# Mutating a minibinder against a nicotinamidase-related amidase

The starting design was a 64-residue minibinder set against a bacterial nicotinamidase-related amidase, possibly one domain of a larger protein.

Target sequence: MAPRTALLVIDVQRLLCIGDYACHDIENVIARINGLIEDARAATVPVIFIQHEEAGEHGLRHATDGWQLDSRLDAQAGDPRIRKTAADSFHRTDLDALLRMLGIRHLVICGLQSDFCVDTSVRRALSMGYDVTLVEDGHSTLDDGGLTAAQISAHHTRVLRNLTNFGPAMTALPAAQIRFYKQEG

Starting binder: PRYMVMTKRERIEFLRRYVRRNMDPGLTDEEVEALAQEYFELAAPFAEIDEKDGDDSIYRFRVD

The binder's first helix lay along the target's R81–R83 strand and the helix bearing D94, A97, L98 and M101. Its second helix reached target R4, P80 and L102, while its tail met target R100 and R105. Every structure and outcome here was computed, with no experiment behind it.

Each candidate carried mutations in the binder and was compared with the incumbent, the best design so far.

## M23->E, P45->T and R62->Q

Binder M23, in a loop, packed against target P80 and R81. P45 grazed target G185, and R62 sat near the like-charged target R105. The candidate scored far below the incumbent. It had no reliable pose, and no single mutation could be blamed.

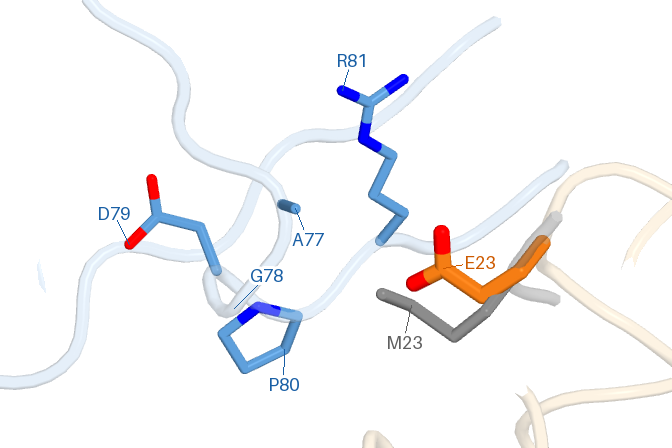
M23->E near target A77–R81, with the old side chain gray, the new one orange and target residues blue. These views use one predicted model apiece and draw its polar contacts as dashes; the text goes by what most predictions agree on, which may be fewer bonds.

## L42->E

In the second helix, L42 packed against target R4, P46 and L102, and its backbone hydrogen-bonded to R4. The mutation was predicted to destabilize the complex severely. No trustworthy placement emerged; perhaps a carboxylate was costly among these largely nonpolar neighbors.

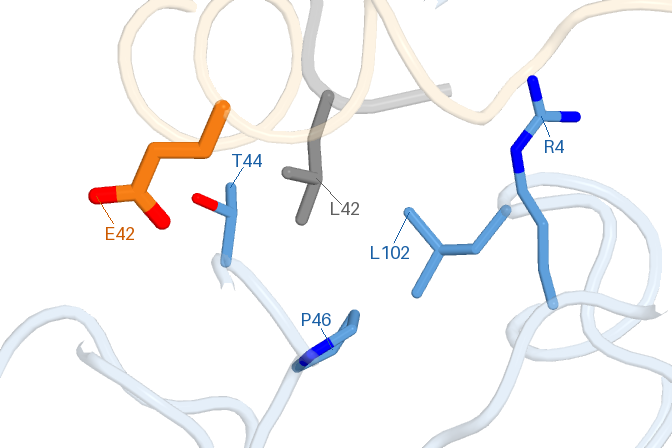
L42->E with target R4, T44, P46 and L102.

## Y18->E, M23->I and F46->M

Binder Y18 hydrogen-bonded to the target's R81 backbone and packed against R81, I82, D94 and L98. M23 covered target P80 and R81, while F46 rested on target R4 and Q183–G185. The modelled interaction became much weaker, with no dependable pose. Replacing a central ring with an acid near target D94 was one plausible cause, untested alone.

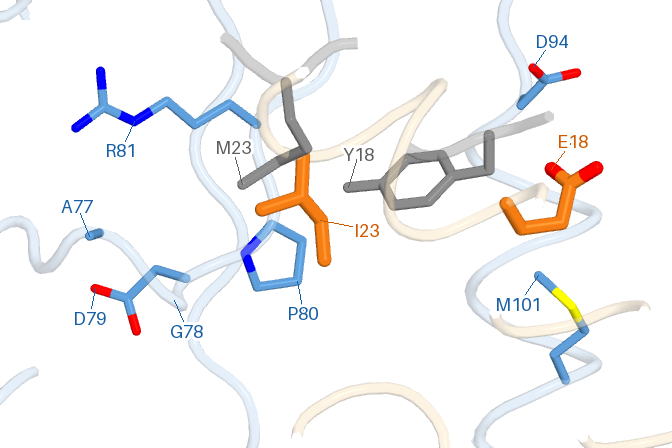
Y18->E and M23->I with target A77–R81, D94 and M101.

## N22->Y, F46->Y and D64->E

N22 touched target I82 and hydrogen-bonded to D94 and the R83 backbone. Binder F46 lay against target R4 and Q183–G185, and D64's backbone bonded to target R105. Predicted binding weakened sharply, and the pose was uncertain. Tyrosine might not have fitted the asparagine's compact polar site, though the other mutations could have contributed.

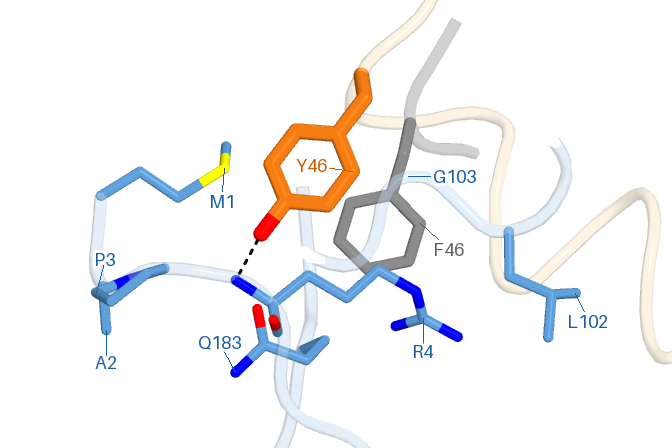
F46->Y with target M1–R4, L102, G103 and Q183.

## D64->N

The binder's last residue hydrogen-bonded through its backbone to target R105. This candidate scored level with the incumbent, which stayed. Asparagine instead bonded to the target's M128 backbone and touched G129, suggesting an adaptable tail.

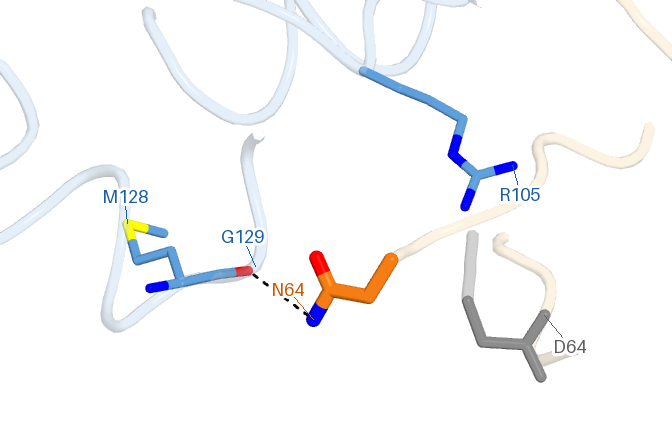
D64->N with target R105, M128 and G129.

## M23->K

Methionine lay across target P80 and R81. Lysine was predicted to weaken binding greatly. It gained hydrogen bonds to the target's A77 and D79 backbones but left P80 and put positive charge beside R81, probably a poor exchange.

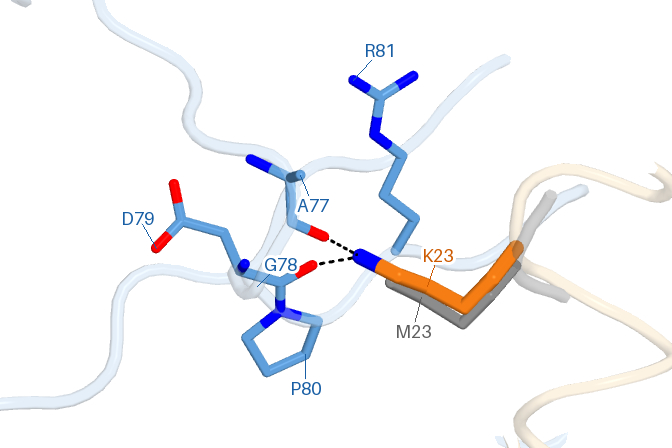
M23->K beside target A77–R81.

## R21->Y, L42->K and F46->Y

R21 formed a salt bridge with target D94, while L42 and F46 both leaned on target R4. The combination fell far below the incumbent and could not be placed with confidence. Losing the bridge or bringing lysine near R4 could each have hurt.

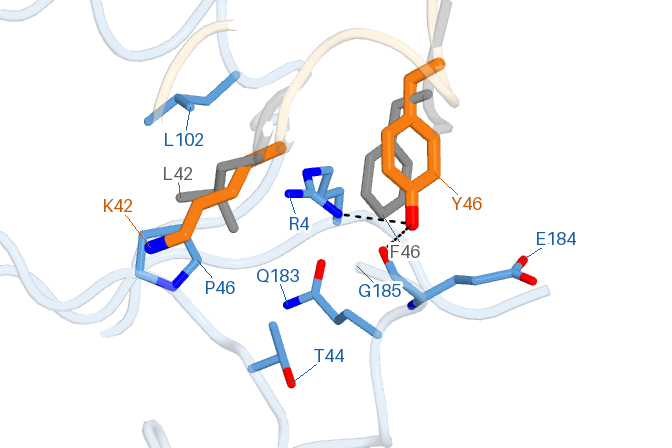
F46->Y and L42->K with target R4, T44, P46, L102 and Q183–G185.

## N22->Q

Asparagine touched target I82 and linked the R83 backbone with D94. With glutamine, the modelled interaction got far weaker. The I82 and R83 contacts survived, but the D94 bond vanished, as did binder L42's packing on target L102. The longer side chain probably misplaced the amide.

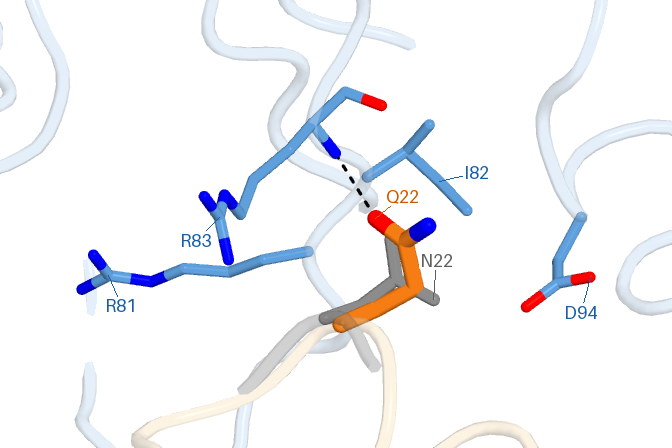
N22->Q with target R81–R83 and D94.

## R11->K, L42->I and R62->A

R11 packed on target M101 and bonded to its backbone, L42 touched target R4, P46 and L102, and R62 neighbored target R105. Predicted binding was essentially unchanged, so none was kept. Lysine preserved the M101 contacts, isoleucine retained only the backbone bond to R4, and alanine removed the like-charge pairing. Gains and losses may have cancelled.

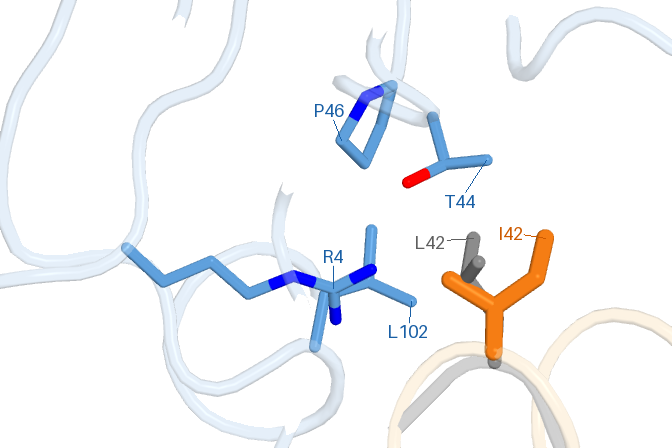
L42->I with target R4, T44, P46 and L102.

## M23->Q

Here the methionine covering target P80 and R81 became a neutral amide. The candidate scored below the incumbent. Glutamine touched R81 and bonded to the target's D79 backbone but, like lysine, lost P80, suggesting that nonpolar cover mattered there.

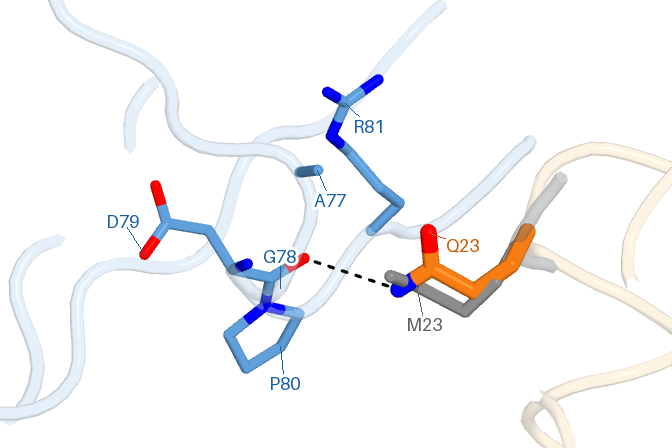
M23->Q beside target A77–R81.

## P45->Q

This second-helix proline only brushed target G185. Replacing it was predicted to destabilize the complex greatly. Glutamine packed on G185, but binder L42 lost its bond to target R4 and its contact with target P46. The proline may have helped position the helix.

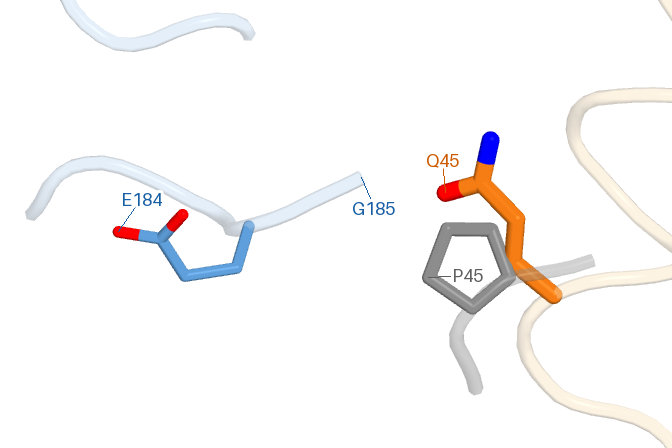
P45->Q near target E184 and G185.

## M6->L, R21->H and M23->F

Binder M6 packed on target M101, R21 paired with target D94, and M23 covered target P80 and R81. The modelled interaction got weaker. Phenylalanine kept methionine's contacts, but leucine scarcely reached M101 and histidine traded the salt bridge for a backbone bond to target R83. Either loss might have contributed.

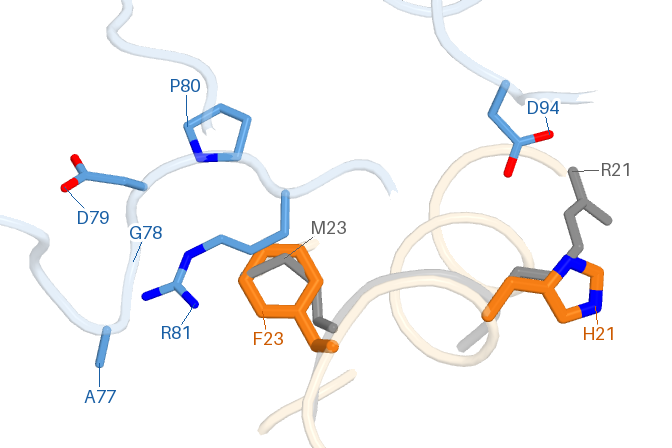
M23->F and R21->H with target A77–R81 and D94.

## F46->Q

The phenylalanine ring rested against target R4 and Q183–G185. Glutamine scored far below the incumbent, without a credible pose. A flexible amide probably could not replace the ring's broad packing surface.

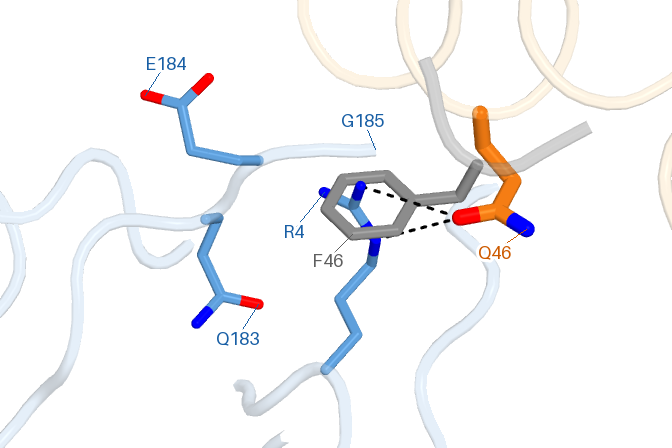
F46->Q with target R4 and Q183–G185.

## L42->E, F46->Y and V63->I

L42 packed against target R4, P46 and L102, F46 against target R4 and Q183–G185, and V63 against target R100. Together, the mutations were predicted to strengthen binding, and all were carried into the new incumbent.

Glutamate kept the backbone bond to R4 and touched target T44. Tyrosine packed on R4 and Q183 and bonded to the Q183 backbone, while isoleucine added a backbone bond to R100. L42->E had fared badly alone, as had F46->Y in other combinations, so the benefit apparently depended on context and could not be assigned to one mutation.

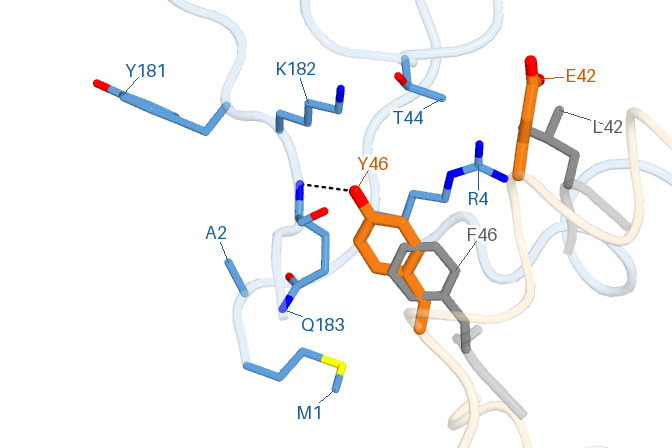
F46->Y and L42->E with target M1, A2, R4, T44 and Y181–Q183.

## R11->T

In the new incumbent, binder R11 packed on target M101 without its earlier hydrogen bond. Threonine was predicted to stabilize the complex and was carried forward. It still touched M101, while binder M4 gained target A97, F14 gained target D94, and Y18 regained target R81, at the expense of other contacts. The smaller side chain may have let the binder settle differently.

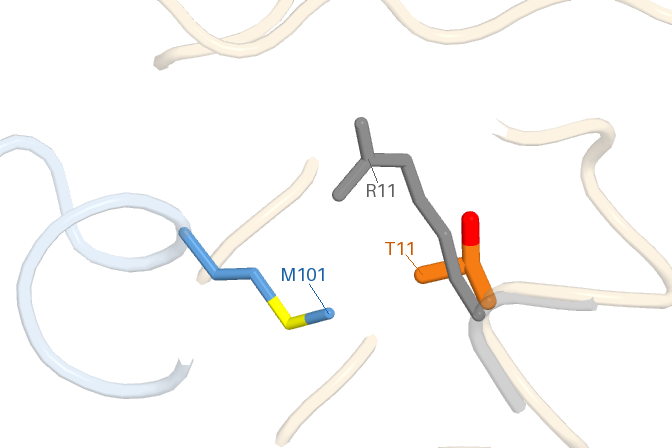
R11->T beside target M101, with the old binder laid onto the new pose.

## E42->R, Y46->L and I63->F

Binder E42 now formed a salt bridge with target R4 and touched L102. Y46 hydrogen-bonded to R4 and packed against target M1, R4, L102 and G103, while I63 held target R100. This candidate scored far below the incumbent. Phenylalanine preserved the R100 contacts, but arginine lost the bridge, and leucine kept only packing on R4 and L102. The loosened hold on R4 was a likely cause.

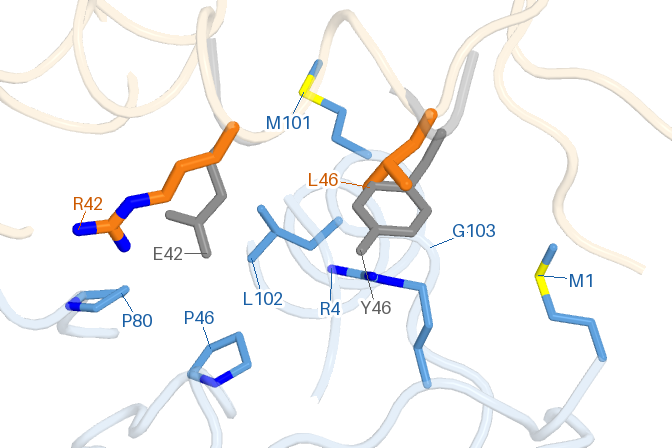
Y46->L and E42->R with target M1, R4, P46, P80 and M101–G103.

## The final design

The best design carried R11->T, L42->E, F46->Y and V63->I. It scored far above the start, with a confidently predicted interface.

Final binder: PRYMVMTKRETIEFLRRYVRRNMDPGLTDEEVEALAQEYFEEAAPYAEIDEKDGDDSIYRFRID

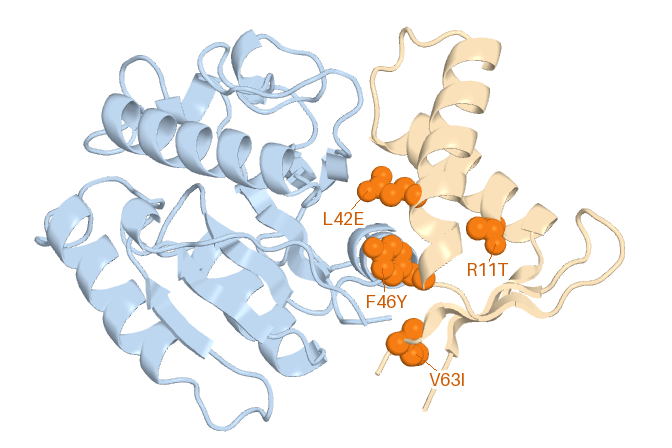
The final complex, with the target pale blue, the binder pale orange and side chains differing from the start as orange spheres.

## What this target wants

The predictions favored nonpolar packing around target A97, L98 and M101, supplied by binder M4, M6, F14, L15 and Y18, with threonine preferred to arginine at 11. Binder R21 and N22 served target D94 and the R83 backbone, with asparagine's exact length apparently important. Target P80 was covered by binder M23 and Y39.

Near target R4, they favored an aromatic ring at binder position 46 and proline at 45. Glutamate at 42 was favored only alongside Y46 and I63, the latter packing on target R100. Position 64 tolerated asparagine.

The predictions argued against polar replacements for binder M23, lengthening N22, removing the ring at 46, and positive charge beside target R81 or R4, although the evidence on charge at R4 came only from combined mutations.